# Designing a minibinder for a Gp6-like head-tail connector protein

The target is a Gp6-like head-tail connector protein from bacteria, possibly a single domain of it. Its binding site is mostly helical, with some loop residues, and mixes hydrophobic side chains with polar and charged ones.

Target sequence: MSVIKLAVAKGYLDVIHNADDAKLQALLDGAEDEAAQYMNKALDDLSTDDGLPGSVVLGVMLLLQAAYQATPDDAEKLRRAAEVKLAPYRCGWGA

Starting minibinder, 63 residues: MDENILDDIIDIMKELGLIDPKSGKFSPKVMKLISIVVLHYLDNKLSKEELKEFIKEKAKEMQ

Backbone model:
């Protein structure tokens, strides 16, 4: 399960059918895990009463698009863009 | 990656009224537009003026 609603991801990707819902949910879960690993923070820890910060949602969407529909070149560009949007949220102390 | 380009794209979109400058949130269609614009920029390296015109045109096509 994901913090970001599948409907948001489908709206981002312009997917209007339900045929790929299981695949998209799995890829969305993976994109959230990848973002969380990059930031060294769980998405739940970033969530407020207003939801996730817009930059975090954008970063996850870019990672999802890279996994779902991008050519290899576009996927690299999208992943690097995602890192730029997620970088301000990184834990600076590592471990 | 040019770290400033994503901020520049978002700033232009706020200027054009495509993003509420007081909101910290992006709609799914806005996020899609951002992705389209960044991919295009990385392929073509537009001036800021050219980038603004591209954003305006793509926003019309998506709306």
């Amino acid at each position: 399960m994901s913090v970001i609603k599948l409907a948001v991801a489908k709206g981002y990707l312009d997917v209007i059918h339900n045929a790929d819902d299981a695949k998209l949910q799995a890829l969305l879960d993976g994109a959230e895990d990848e973002a969380a690993q990059y930031m060294n923070k769980a998405l739940d820890d970033l969530s407020t009463d207003d939801g996730l910060p817009g930059s975090v949602v954008l970063g996850v969407m870019l990672l999802l698009q890279a996994a779902y529909q991008a050519t290899p070149d576009d996927a690299e560009k999208l992943r690097r863009a995602a890192e730029v949007k997620l970088a301000p949220y990184r834990c600076g102390w590592g471990a | 990656m040019d770290e400033n380009i994503l901020d520049d794209i978002i700033d232009i979109m706020k200027e054009l009224g495509l993003i509420d400058p007081k909101s910290g949130k992006f709609s799914p269609k806005v996020m899609k537009l951002i992705s389209i614009v960044v991919l295009h920029y990385l392929d073509n390296k537009l001036s800021k003026e050219e980038l603004k015109e591209f954003i305006k045109e793509k926003a019309k096509e998506m709306q």

Each round makes one mutation in the baseline, meaning the best binder so far, and compares the two. All structures here, and every gain, loss or lack of change in binding, are computed rather than measured.

## Round 1: L6M

Problem: What does L6M do in the binder's first helix?

Solution: L6M is predicted to bind better and becomes the baseline. Leucine and methionine both rest against target A81, V84 and K85. With the partners unchanged, the gain may come from a flexible, unbranched hydrophobic chain fitting them more comfortably.

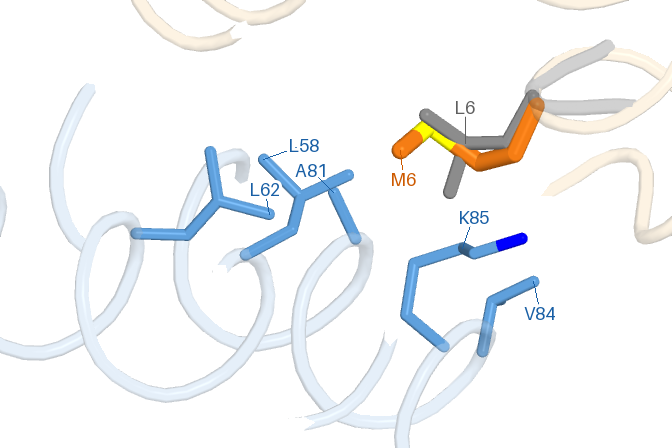
L6M beside target L58, L62, A81, V84 and K85, with the old side chain gray, the new one orange and target residues blue. In every panel, a dashed line is a polar contact in that particular model; the text follows the consensus of the predictions, so the two can differ.

## Round 2: L39E

Problem: How does L39E, which adds a charge to the second helix, affect binding?

Solution: L39E is predicted to bind more weakly, so leucine stays. Leucine lies against target D74, K77 and L78, whereas glutamate only grazes target Q65 and Q69. Contacts also shift at binder M1 and M6. Losing hydrophobic packing and bringing an acid near target D74 may both contribute.

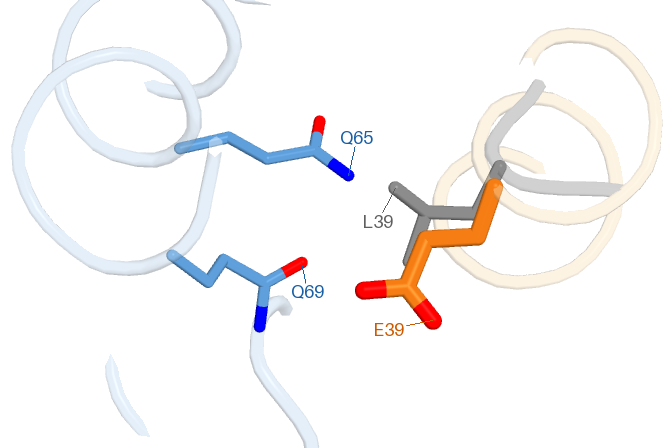
L39E with target Q65 and Q69, the old binder overlaid on the new pose.

## Round 3: M31E

Problem: What follows from M31E in the second helix?

Solution: M31E is predicted to bind far worse and is dropped. Methionine nestles among target Y12, V57, L58 and M61. The mutant cannot be placed reliably on the target, so its contacts are unknown, but burying a charge in this hydrophobic patch is probably costly.

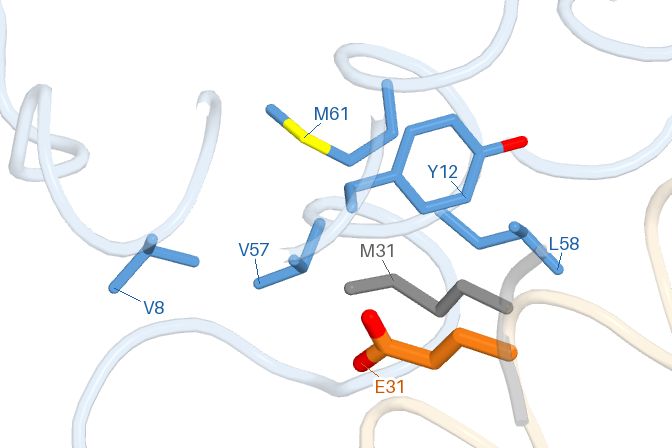
M31E with target V8, Y12, V57, L58 and M61.

## Round 4: L39Q

Problem: How does the polar but uncharged L39Q compare with the baseline?

Solution: With L39Q, the design is predicted to bind worse, and leucine again stays. Glutamine gives up leucine's packing against target D74, K77 and L78 and merely brushes Q65, Q69 and D74. Since both polar replacements fall short, charge alone is an unlikely explanation, and this position seems to need hydrophobic contact.

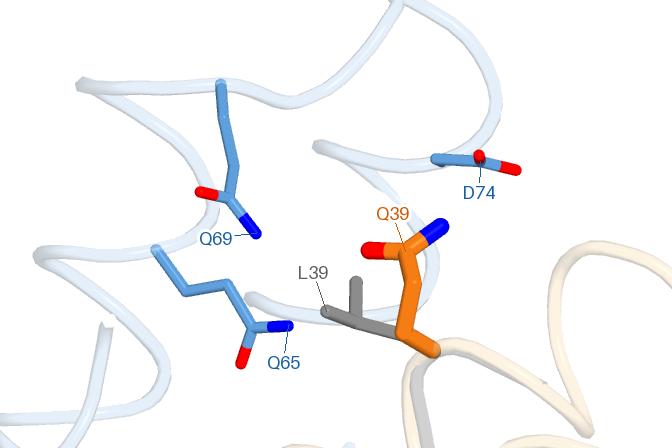
L39Q with target Q65, Q69 and D74, the old binder overlaid on the new pose.

## Round 5: L42M

Problem: What is the effect of L42M, late in the second helix?

Solution: L42M is predicted to bind about as well as the baseline, which is retained. Either side chain leans on target K77, suggesting that both cover the hydrocarbon part of that lysine adequately.

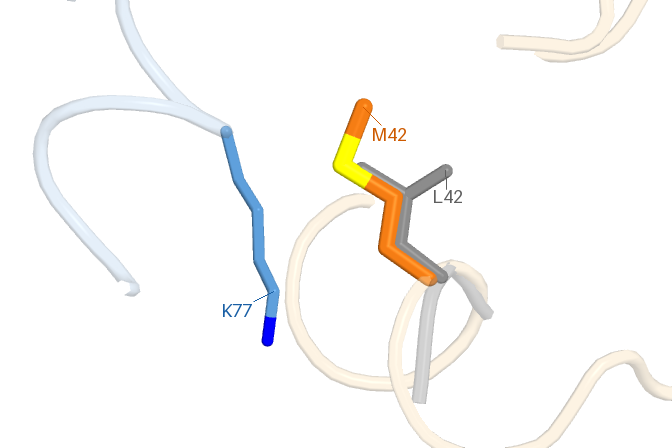
L42M with target K77.

## Round 6: P28F

Problem: What happens with P28F, early in the second helix?

Solution: P28F is predicted to bind more weakly and is set aside. Proline touches target G11 and Y12, while phenylalanine keeps only G11. The broad, rigid ring may be a poor shape for this surface.

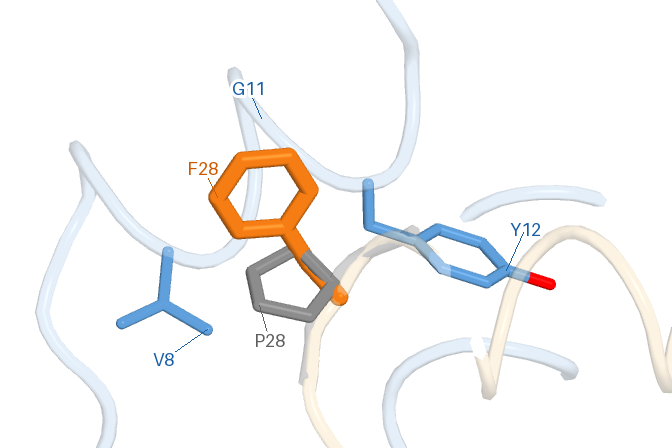
P28F with target V8, G11 and Y12.

## Round 7: M6Y

Problem: How does the first helix respond to an aromatic residue in M6Y?

Solution: The M6Y design is predicted to bind far more weakly, so methionine remains. Methionine sits against target A81, V84 and K85, but tyrosine yields no dependable model of the complex. A space that accepts leucine and methionine may be too tight for a ring with a polar tip.

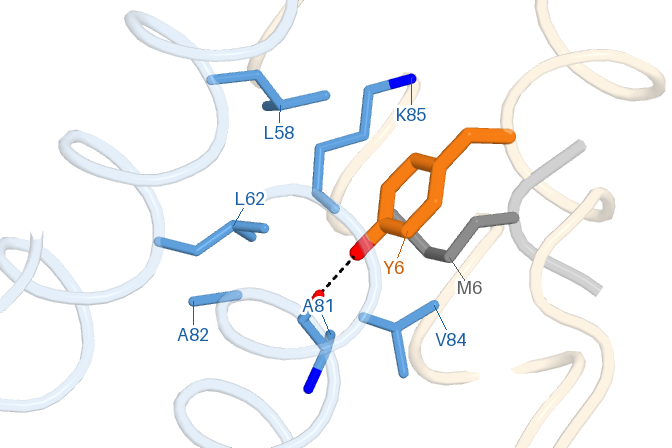
M6Y with target L58, L62, A81, A82, V84 and K85.

## Round 8: I10A

Problem: What does shortening a first-helix side chain with I10A do?

Solution: I10A is predicted to bind much worse and is discarded. Isoleucine only skims target K85, and alanine makes no lasting target contact. Among other shifts, the salt bridge from binder D7 to target K85 disappears. The faint direct contact hardly explains so large an effect; isoleucine may instead support the binder's fold or position its neighbours.

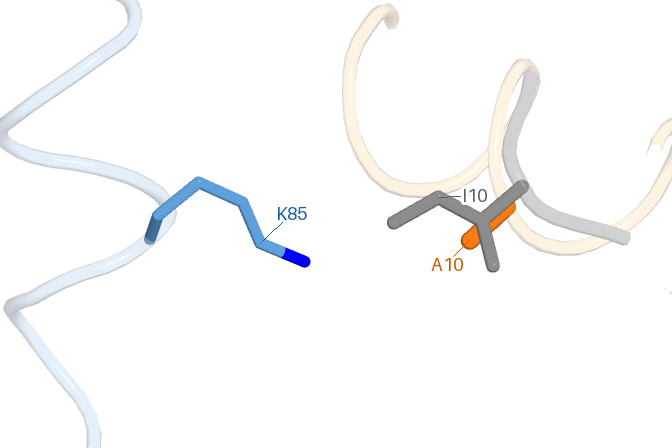
I10A with target K85.

## Round 9: M1S

Problem: How does M1S at the binder's N-terminus fare?

Solution: M1S is predicted to bind more tightly and joins L6M in the baseline. Methionine lies against target R80, A81 and V84, whereas serine has no persistent partner on the target. The contacts do not explain this gain.

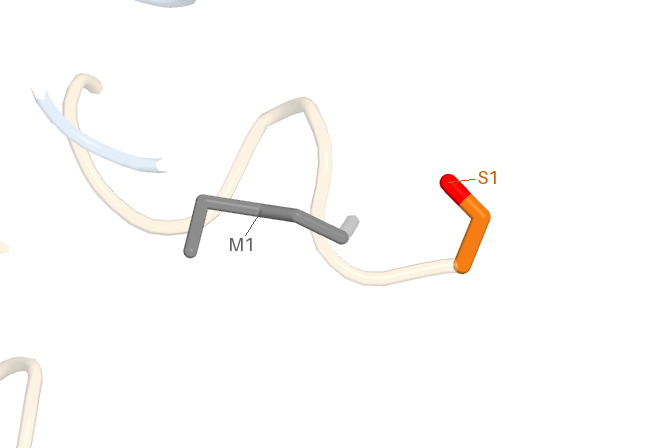
M1S, the old binder overlaid on the new pose, with no target residue near enough to draw.

## Round 10: P28I

Problem: What comes of introducing a branched side chain with P28I?

Solution: With P28I, the design is predicted to bind better, and the mutation is carried forward. Isoleucine keeps proline's contacts with target G11 and Y12 and also reaches V8. Nearby, binder K32 trades a hydrogen bond to target Q69 for a salt bridge with target D14. Isoleucine plausibly extends the hydrophobic contact in a way that phenylalanine's shape does not allow.

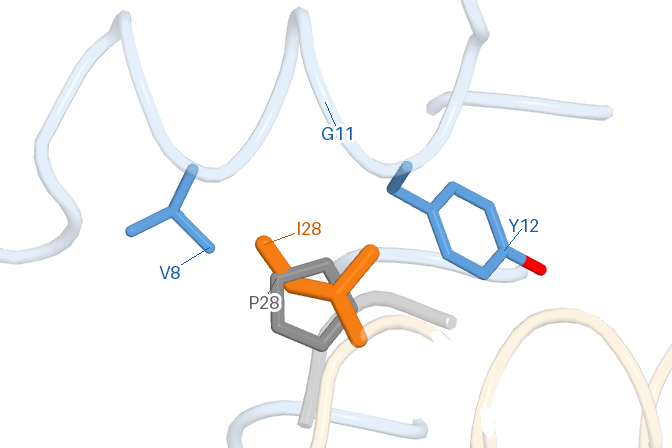
P28I with target V8, G11 and Y12.

## Round 11: F26Y

Problem: What does F26Y do in the loop before the second helix?

Solution: Predicted binding is essentially unchanged by F26Y, so phenylalanine stays. Both rings lie against target G54 and L58. The added hydroxyl appears to be tolerated, even though binder D7 loses its salt bridge with target K85.

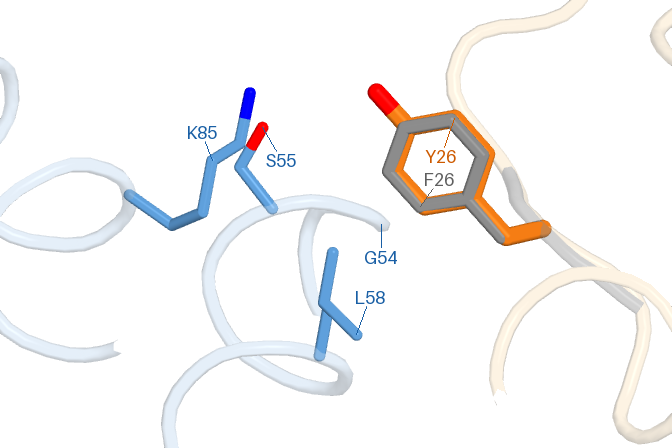
F26Y with target G54, S55, L58 and K85.

## Round 12: L46V

Problem: How does L46V, in the loop after the second helix, affect binding?

Solution: L46V is predicted to bind about equally well and is not adopted. Neither residue steadily touches the target, which probably explains why a smaller hydrophobic side chain makes little difference.

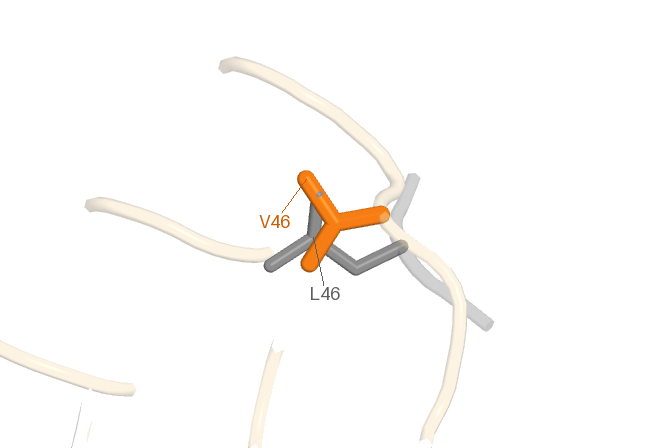
L46V, with no target residue near enough to draw.

## Round 13: K52R

Problem: What is the effect of K52R in the third helix?

Solution: K52R leaves predicted binding much the same, and the baseline stands. The swap preserves a positive charge at a position where neither lysine nor arginine holds a contact with the target.

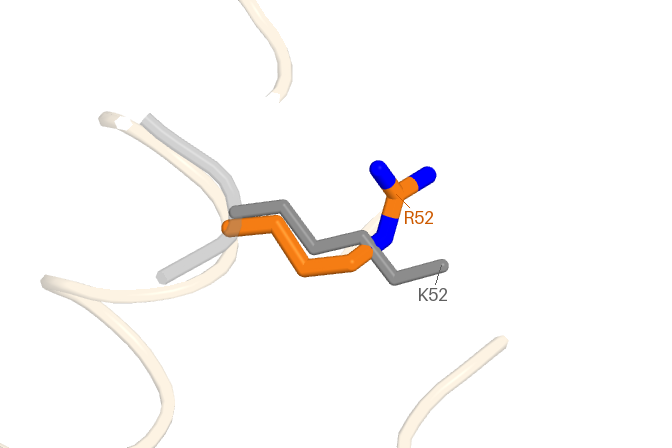
K52R, with no target residue close enough to show.

## Round 14: F26A

Problem: What happens when F26A replaces a ring with a methyl side chain?

Solution: F26A is predicted to bind far worse, and phenylalanine is kept. Its ring covers target G54 and L58, while the alanine design has no trustworthy placement. Glycine leaves room for a flat ring to approach the target backbone, which may be why phenylalanine and tyrosine both suit this spot.

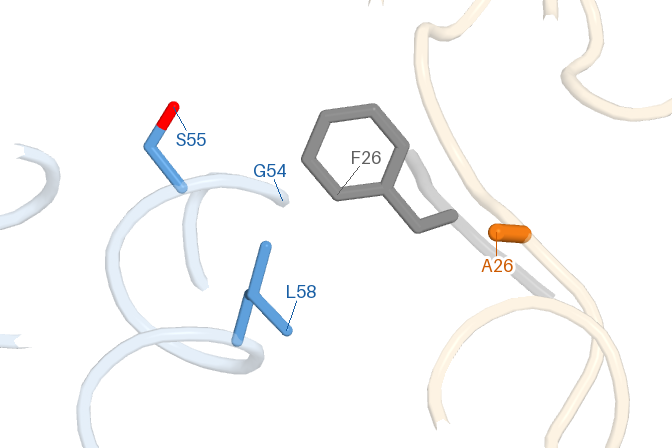
F26A with target G54, S55 and L58.

## Round 15: I10W

Problem: How does enlarging a first-helix side chain with I10W turn out?

Solution: The I10W design is predicted to bind more weakly, so isoleucine remains. In this baseline, isoleucine rests on target K85. Tryptophan adds target L58, and binder D2 gains a salt bridge with target R80. However, binder D7 loses its salt bridge with target K85, binder G24 its backbone hydrogen bond to target G54, and binder I28 its contact with target G11. The bulky ring may push the interface out of alignment.

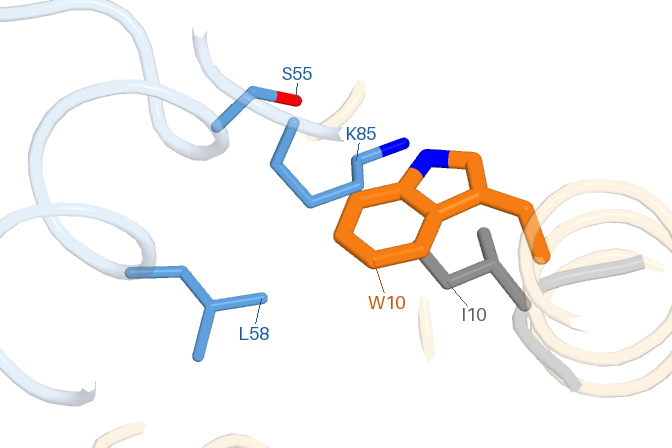
I10W with target S55, L58 and K85.

## Round 16: M31L

Problem: What does the hydrophobic swap M31L do?

Solution: M31L is predicted to bind worse and is left out. Leucine retains methionine's contacts with target Y12 and L58 but misses V57 and M61, and binder I28 loses touch with target Y12. Leucine costs less than glutamate, suggesting that both hydrophobicity and reach matter here.

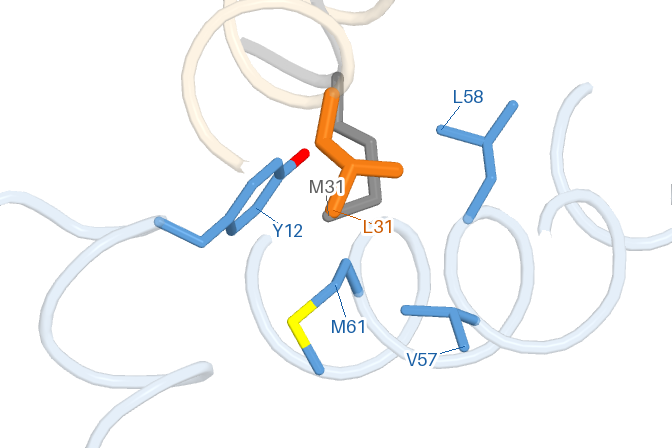
M31L with target Y12, V57, L58 and M61.

## Round 17: K32Y

Problem: How does K32Y in the second helix compare with the baseline?

Solution: With K32Y, the design is predicted to bind far more weakly, so lysine stays. Both residues touch target Y12, but tyrosine cannot form lysine's salt bridge with target D14. Binder M6 also loses contact with target A81. The missing charge pair is a likely contributor, though the ring's bulk may matter too.

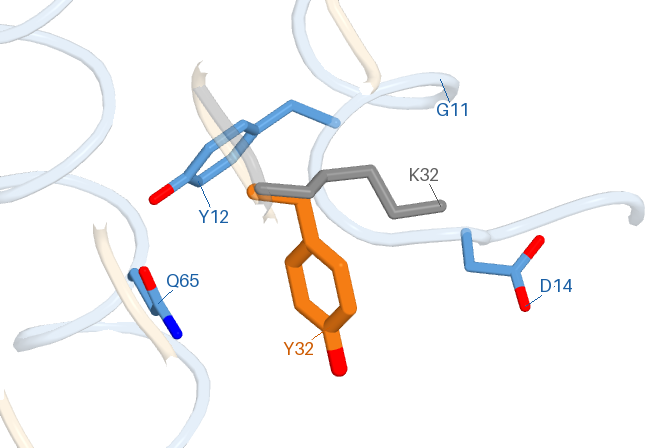
K32Y with target G11, Y12, D14 and Q65.

## The resulting design

The best design is the baseline from round 10, carrying M1S, L6M and P28I. It is predicted to bind far better than the starting design, and its interface is modelled with confidence.

Final sequence: SDENIMDDIIDIMKELGLIDPKSGKFSIKVMKLISIVVLHYLDNKLSKEELKEFIKEKAKEMQ

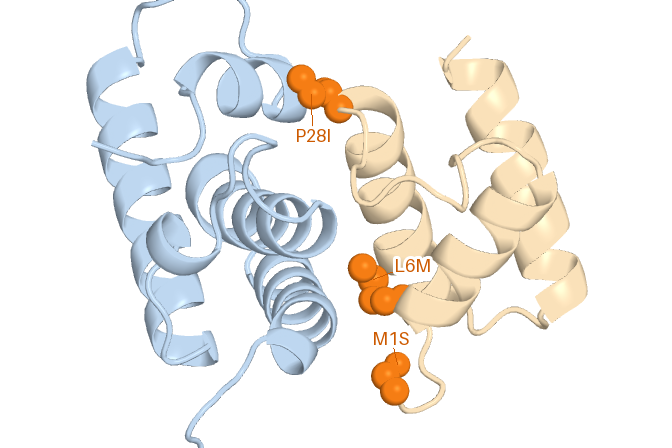
The whole final complex, with the target pale blue, the binder pale orange and side chains that differ from the start as orange spheres.

## What this target wants from a binder

The predictions favor hydrophobic side chains of particular shapes. Binder position 31 does best with methionine, which reaches target Y12, V57, L58 and M61. Position 26 needs an aromatic ring over target G54 and L58, and position 28 prefers isoleucine against target V8, G11 and Y12. Methionine suits binder position 6, beside target A81, V84 and K85, while leucine suits position 39, beside target D74, K77 and L78. At binder position 10, isoleucine outperforms both a much smaller and a much larger residue.

Among polar contacts, the predictions favor keeping binder K32 near target D14. The final model also has salt bridges from binder D7 and D43 to target K85 and K77, respectively, and hydrogen bonds from binder G24 and K25 to the target backbone, although no round mutates these residues. Serine is preferred to methionine at binder position 1, and positions 42, 46 and 52 tolerate the conservative swaps tried.

For tighter predicted binding, avoid polar residues at binder position 39, a negative charge or shorter reach at 31, aromatic rings at 6, 10, 28 and 32, and alanine at 10 or 26.